# Side-chain swaps in a minibinder against a YdhG-like domain-containing protein

The target is a bacterial YdhG-like domain-containing protein.

Target sequence: MAQIVPTELQTDINCQVLDHVKGLSAHSDIVEALGAAMNPLGDVQFFCPDPQQYLYAVASTKGIIIALAVGMNTIGFRLDDRMKERALVSGGAAYPECGKQWVSFTLFQNDWPKVDIEFWARKAYVAARELER

Starting minibinder sequence: MPAEQLRRFEWIARFFRRRRDYLEAHPEARFLDEDGRVVTALEAFEAFERAYREFLASGASPEAVERARRIYQFLREVIENIRQRAR

The predicted pose of the binder on its target:
Amino acid sequence: MAQIVPTELQTDINCQVLDHVKGLSAHSDIVEALGAAMNPLGDVQFFCPDPQQYLYAVASTKGIIIALAVGMNTIGFRLDDRMKERALVSGGAAYPECGKQWVSFTLFQNDWPKVDIEFWARKAYVAARELER
Amino acid sequence: MPAEQLRRFEWIARFFRRRRDYLEAHPEARFLDEDGRVVTALEAFEAFERAYREFLASGASPEAVERARRIYQFLREVIENIRQRAR
Repeated sequence: MAQIVPTELQTDINCQVLDHVKGLSAHSDIVEALGAAMNPLGDVQFFCPDPQQYLYAVASTKGIIIALAVGMNTIGFRLDDRMKERALVSGGAAYPECGKQWVSFTLFQNDWPKVDIEFWARKAYVAARELER
Repeated sequence: MPAEQLRRFEWIARFFRRRRDYLEAHPEARFLDEDGRVVTALEAFEAFERAYREFLASGASPEAVERARRIYQFLREVIENIRQRAR
């Protein structure tokens, strides 16, 4: 039985992301990769509504969703304007379904080392922390 | 390349295997495919089937063909179960 999205995440800043990912599956390997990337950041809540079935996953800090894993190979990050520009020239693509600040990266098992998930996770974390101040 | 395509097939197979019960219980379930399109399991299988036929024509080794064939049979089984529930 799928878990309900935590109430603290059901806010205006997150609503577009939550609408996009609702009910979508994610490949277990990208969920695991995102989790590993988020683990060192400390103040991150990792939510997967049904981990046995590997539905989407989102990561948040202080109630702001900053990253997601969805579908066959998609990891997305919420980045500030500067890091978004950098991501778009570094293999990322605009992710308008999630919002203006969102960028997606495509992962395959063999492309794992080419996308530095840990780097982008840290930049997403910093960007959200600046919003909180 | 045949080795690259086989790895993509194995990636798809892991996706379906991990959520087989969910997909069979929710035949209208949607997910993002490799191109970012929102698809059902049936639509993903149709794309897989086209790629599988091309793979068979690609000169892949007998071992690679057998692995791809097992993946195809598995995906067909999932799709048949979905179709039977839709009746």

Every structure and every effect on binding described here is predicted by computation rather than measured.

Round 1. F15Q+Y22T+E34Q is predicted to be harmful to the starting design. Before the swaps, F15 on the binder's first helix lies against target S25, A26, H27 and M72. Y22, further along that helix, touches target Q53, and E34, in a binder loop, rests on target F108. The variant cannot be placed on the target with confidence, so its new contacts are unknown. Trading two aromatic rings for smaller polar groups probably removes useful packing, but the blame cannot be divided among three simultaneous swaps. None is kept.

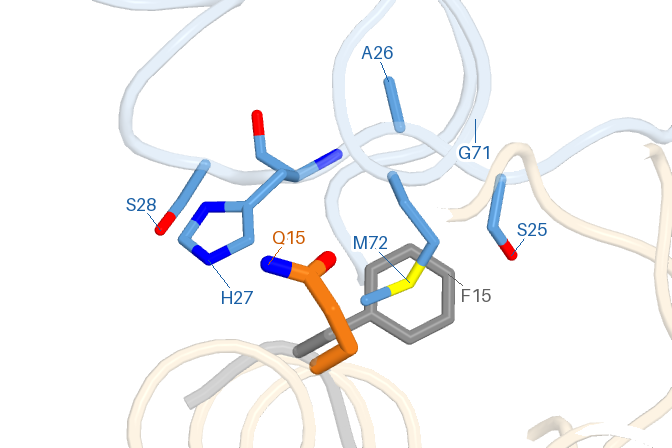
The F15Q swap, overlaid on the earlier pose, with the old side chain in gray, the new one in orange and target residues, including S25, A26, H27 and M72, in blue. In every panel, a dashed line is a polar contact in that particular model; the text counts only contacts that most of the models share.

Round 2. With L32T, the modelled interface deteriorates. L32 sits on the binder's first strand, where its backbone hydrogen-bonds to the backbone of target M72 and it nestles against target L24 and V70. No reliable bound arrangement emerges with threonine. Threonine generally suits strands and could offer the same backbone bond, so the likelier problem is a shorter, partly polar side chain facing two hydrophobic neighbours. The binder keeps L32.

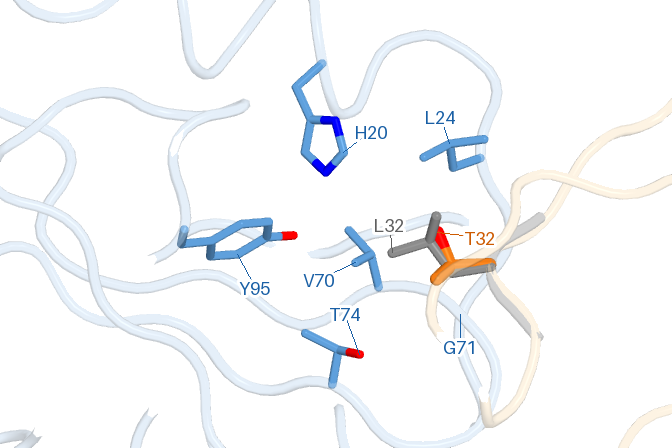
Binder swap L32T beside target H20, L24, V70 and Y95.

Round 3. The W11A variant is expected to be a weaker binder than the starting design. W11, on the binder's first helix, spreads across target H27, D29, I30, F108 and Q109. It also makes a backbone hydrogen bond with target H27 and bonds to the backbone of target M72. Alanine leaves the binder without a dependable position on the target. Tryptophan combines a broad, flat surface with a ring NH that can donate a hydrogen bond, and a methyl group presumably replaces neither. The swap is dropped.

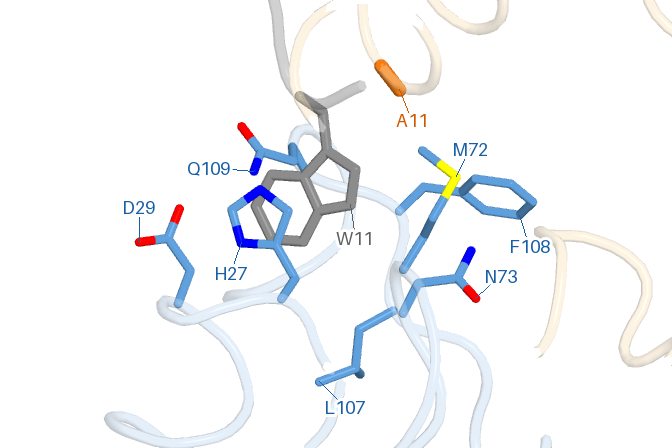
Binder swap W11A among target H27, D29, M72, F108 and Q109.

Round 4. F15N is predicted to be harmful. The phenylalanine covers the target's S25 to H27 loop segment together with M72, whereas the asparagine variant gives a complex too uncertain to read. Unlike round 1, this round isolates binder position 15 and shows that a change there is enough to do damage. A small amide probably covers too little of the patch, and it is costly to remove from water unless it finds hydrogen-bond partners. F15 stays.

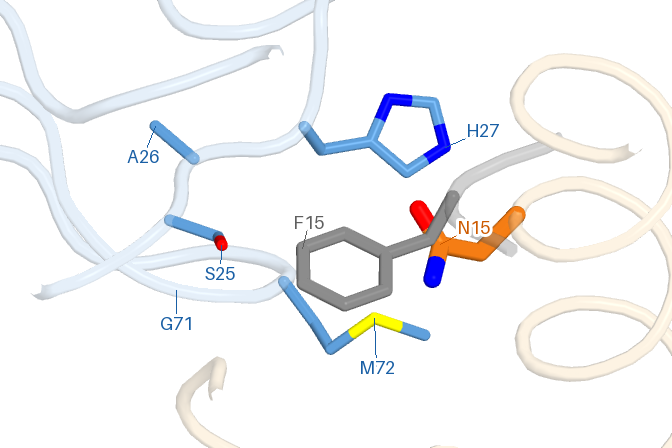
Binder swap F15N with target S25, A26, H27, G71 and M72.

Round 5. Under W11R+F15N+L32V, the modelled interface deteriorates. These swaps replace the binder's two rings around target H27 and shorten the side chain that meets target L24 and V70. No trustworthy contacts can be assigned to the replacements. F15N is already unfavorable alone, so the result says little about arginine or valine individually, although a flexible, charged chain is chemically a poor imitation of tryptophan. The starting design remains the best design so far.

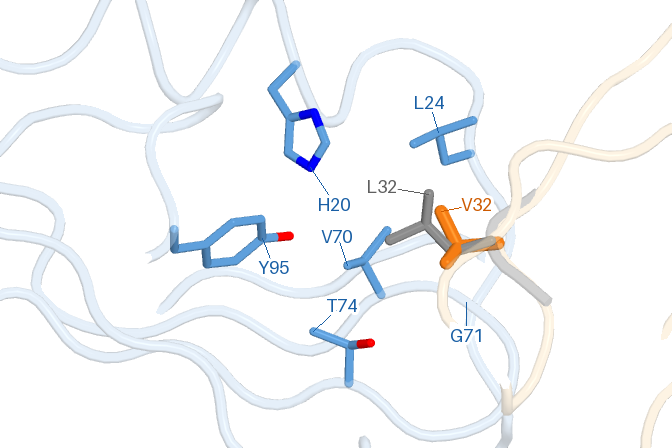
Binder swap L32V, overlaid on the earlier pose, near target H20, L24, V70 and Y95.

Round 6. F15I is expected to give a weaker binder. Where phenylalanine settles against target S25, A26, H27 and M72, isoleucine yields no convincing placement of the binder. Isoleucine is strongly hydrophobic, so added polarity cannot be the whole explanation for the setbacks at this position. Taken with F15N, the result suggests that the patch calls for the size and flat shape of an aromatic ring. The swap is not carried forward.

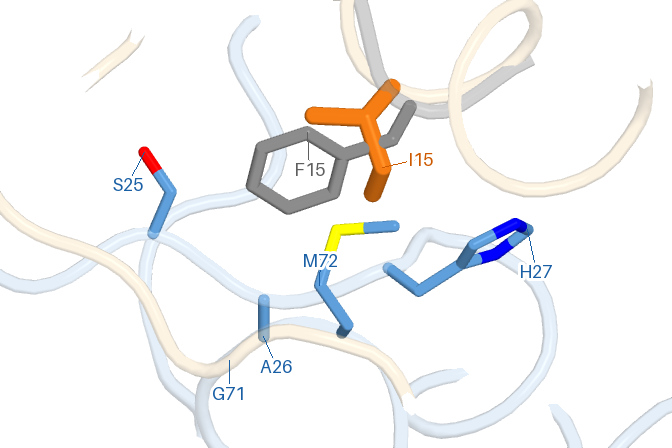
Binder swap F15I, overlaid on the earlier pose, with target S25, A26, H27 and M72.

Round 7. E34K is predicted to be harmless, with no clear benefit. Lysine in this binder loop leans on target F108 just as glutamate does. Elsewhere, binder R14 picks up a contact with target H27, and binder R19 with target Y54. Since reversing the charge makes so little difference, the useful part of residue 34 may be the run of methylene groups that both side chains share. The best design so far retains E34.

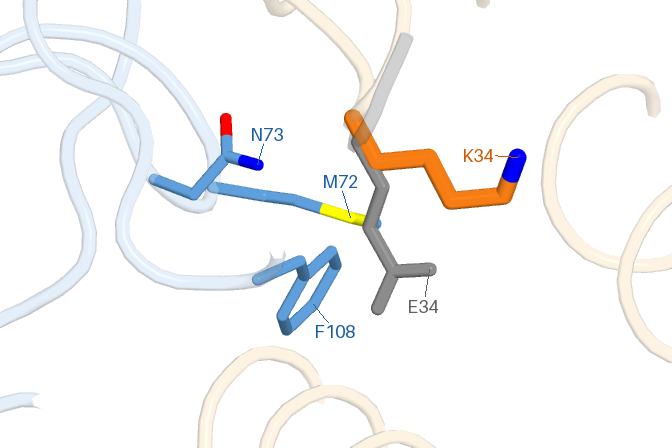
Binder swap E34K next to target M72, N73 and F108.

Round 8. With L32F, the design is expected to be a weaker binder. Leucine's fit against target L24 and V70 gives way to a complex whose geometry is uncertain. Phenylalanine preserves the hydrophobic character but is bulkier and more rigid. Both the smaller threonine and the larger phenylalanine fare worse, which suggests that this site selects for shape and that extra hydrophobic surface is no substitute. Leucine is retained.

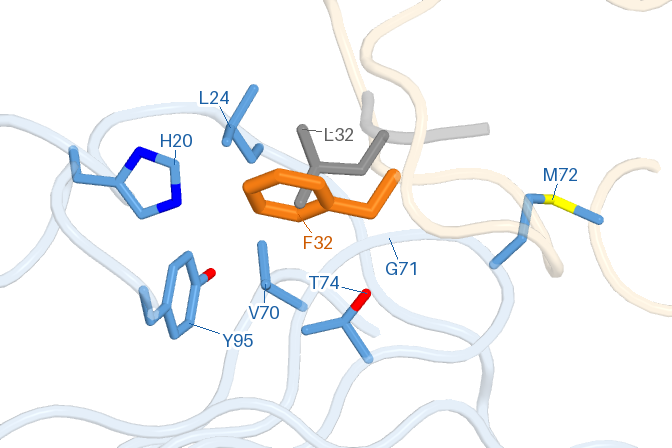
Binder swap L32F, overlaid on the earlier pose, among target L24, V70, M72 and Y95.

Round 9. R8Y leaves the modelled interface about as good as before. Near the beginning of the binder's first helix, arginine and tyrosine both lie against target F108. The variant also gains a salt bridge from binder R18 to target E32 and a contact from binder R19 to target Y54, without an overall advantage. Both side chains at position 8 end in a flat group, which may explain why either can serve beside a phenyl ring. The swap is not adopted.

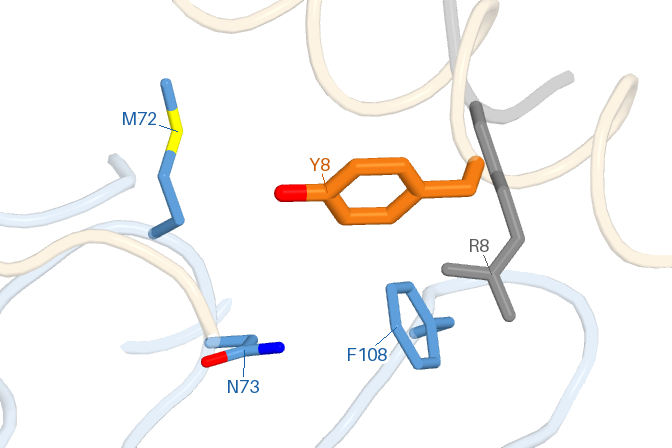
Binder swap R8Y with target M72, N73 and F108.

Round 10. L23F is predicted to be helpful. L23, on the binder's first helix, has no consistent contact with the target, and phenylalanine only grazes target S25. Other changes appear at a distance: binder R19 now rests on target Y54, and binder E34 reaches target M72. The larger ring might adjust how the binder's own parts fit together, but the contacts do not settle the cause, particularly as the Y54 contact also appears in rounds 7 and 9 without benefit. The L23F variant becomes the best design so far.

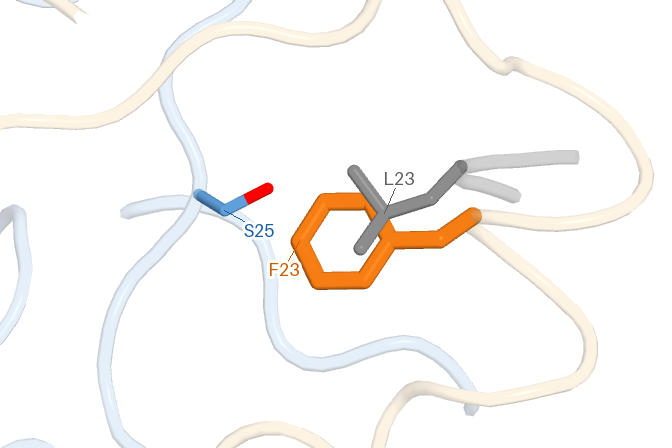
Binder swap L23F beside target S25.

Round 11. With R19K added, the modelled interface improves greatly. In the best design so far, this first-helix arginine hydrogen-bonds to the backbone of target Q53 and Y54 and lies against Y54. Lysine preserves those interactions, adds hydrogen bonds to target S28 and the backbone of A26, and touches target S25. Both residues are positive, so the gain probably comes from geometry. Lysine's compact ammonium tip may fit among the oxygen atoms of two target loops better than arginine's wide, planar end. R19K is carried forward with L23F.

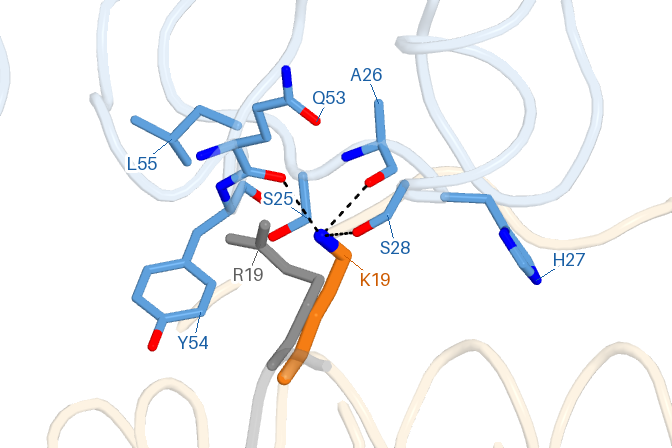
Binder swap R19K among target S25, A26, S28, Q53 and Y54.

Round 12. I12T+R18Q+D35R is expected to make a stronger binder. On the binder's first helix, T12 touches target M72 as isoleucine does, while loop position 35 has no lasting target contact before or after. The visible change is at first-helix position 18. Glutamine gives up arginine's salt bridge to target E32, stays against target S28, and forms hydrogen bonds to target H27, D29 and the S28 backbone. Meanwhile, binder F15 and K19 lose touch with target S25, and K19 loses its bond to the target Y54 backbone. An amide both donates and accepts hydrogen bonds, which plausibly suits this polar stretch, but no swap is tested alone and none can claim the credit. All three join the best design so far.

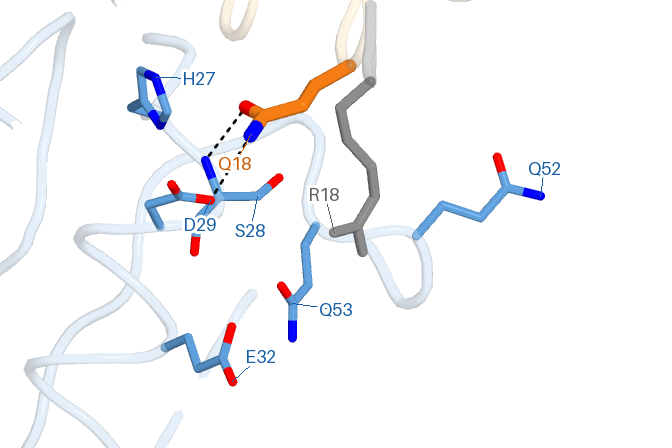
Binder swap R18Q with target H27, S28, D29 and E32.

Round 13. K19R+Y22T+F31I is predicted to be very harmful. Beforehand, binder K19 bonds to target S28 and the backbone of A26 and Q53, binder Y22 lies on target Y54 and L55, and F31 on the binder's first strand covers target S25 and M72. The variant has no well-defined bound position. Undoing the favorable swap of round 11 is a likely contributor, though the loss of two aromatic rings could matter as well. All three swaps are discarded.

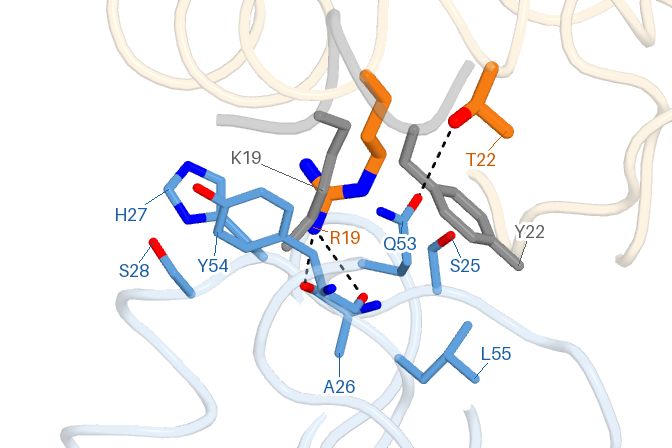
Binder swaps K19R+Y22T near target A26, S28, Q53, Y54 and L55.

Round 14. After W11D, the modelled interface deteriorates sharply. In the best design so far, the tryptophan contacts target H27, D29, I30, Q109 and W112 and retains its hydrogen bonds with target H27 and M72. The aspartate variant cannot be positioned reliably. A negative charge near target D29 may be repelled, but neutral alanine is also unfavorable here, so loss of the large ring is the simplest shared explanation. W11 stays.

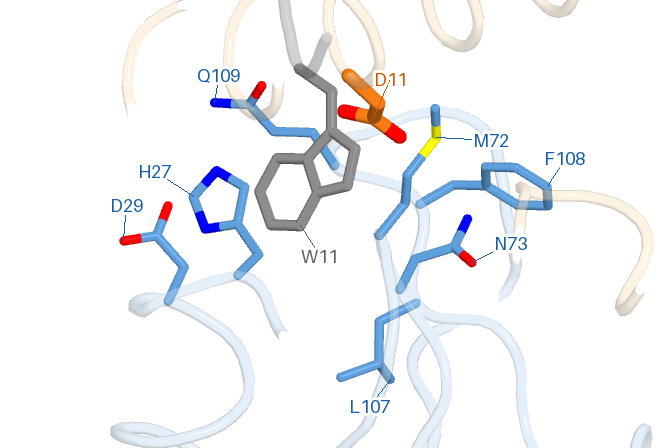
Binder swap W11D among target H27, D29, M72, F108 and Q109.

Round 15. The R14E+F15A+Q18A variant is expected to be a much weaker binder. These residues line one face of the binder's first helix: R14 forms a salt bridge with target D29, F15 covers target A26, H27 and M72, and Q18 bonds along target H27 to D29. With all three replaced, the prediction offers no credible complex. Charge repulsion, lost packing and lost hydrogen bonds are all plausible causes, although only position 15 has been shown to be sensitive on its own. The best design so far is unchanged.

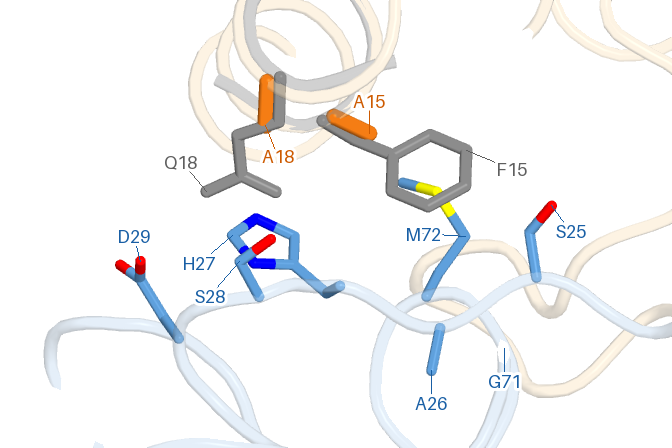
Binder swaps F15A+Q18A, overlaid on the earlier pose, with target A26, H27, S28, D29 and M72.

Round 16. E34D is predicted to be strongly harmful. Glutamate in this binder loop touches both M72 and F108 of the target. Aspartate keeps the F108 contact and gains a backbone hydrogen bond with target N73, but no longer meets M72. The charge is the same and the side chain is one methylene shorter. Together with the tolerance for lysine in round 7, albeit in an earlier design, this suggests that reach matters more than charge. So modest a change in contacts does not fully explain so large a setback. E34 is kept.

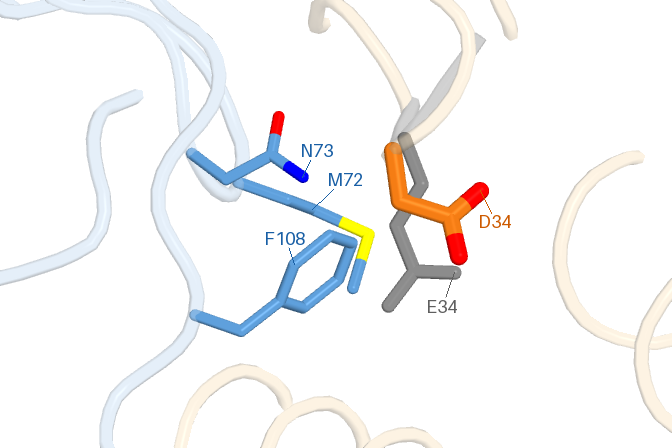
Binder swap E34D next to target M72, N73 and F108.

The best design overall comes from round 12 and carries I12T+R18Q+R19K+L23F+D35R. Its interface is modelled with confidence, and it is expected to be a much stronger binder than the starting design.

Final sequence: MPAEQLRRFEWTARFFRQKRDYFEAHPEARFLDERGRVVTALEAFEAFERAYREFLASGASPEAVERARRIYQFLREVIENIRQRAR

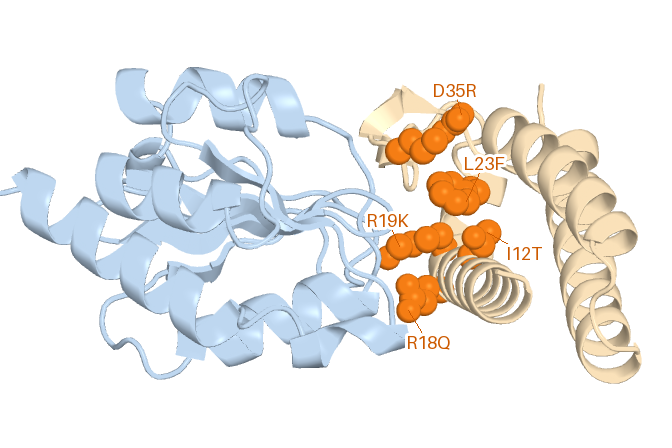
The whole final complex, with the target in pale blue, the binder in pale orange and the side chains that differ from the start as orange spheres.

For this target, the predictions favor a binder that lays a helix and a strand against the target's L24 to I30 stretch and the loop around M72. The clearest packing requirements on the binder are tryptophan at 11, a flat phenyl ring at 15 and leucine at 32, whose backbone also pairs with that of target M72. Among the polar positions, lysine at 19 is strongly preferred to arginine and links two target loops through hydrogen bonds. Phenylalanine is favored over leucine at 23 despite making little direct contact. Binder R14 and Q18 supply a positive charge and an amide near target D29, and binder Y22 and F31 add aromatic packing, though the evidence for these four comes only from combined swaps.

Beside target F108, the predictions allow more freedom: in the starting design, binder position 8 accepts arginine or tyrosine, and position 34 accepts glutamate or lysine. They argue against small residues at 11, polar or branched replacements for the ring at 15, a smaller polar or bulkier aromatic residue at 32, and shortening residue 34 to aspartate. At these sensitive positions, matching charge or hydrophobicity is not enough, and the predictions favor side chains that also have a suitable length and shape.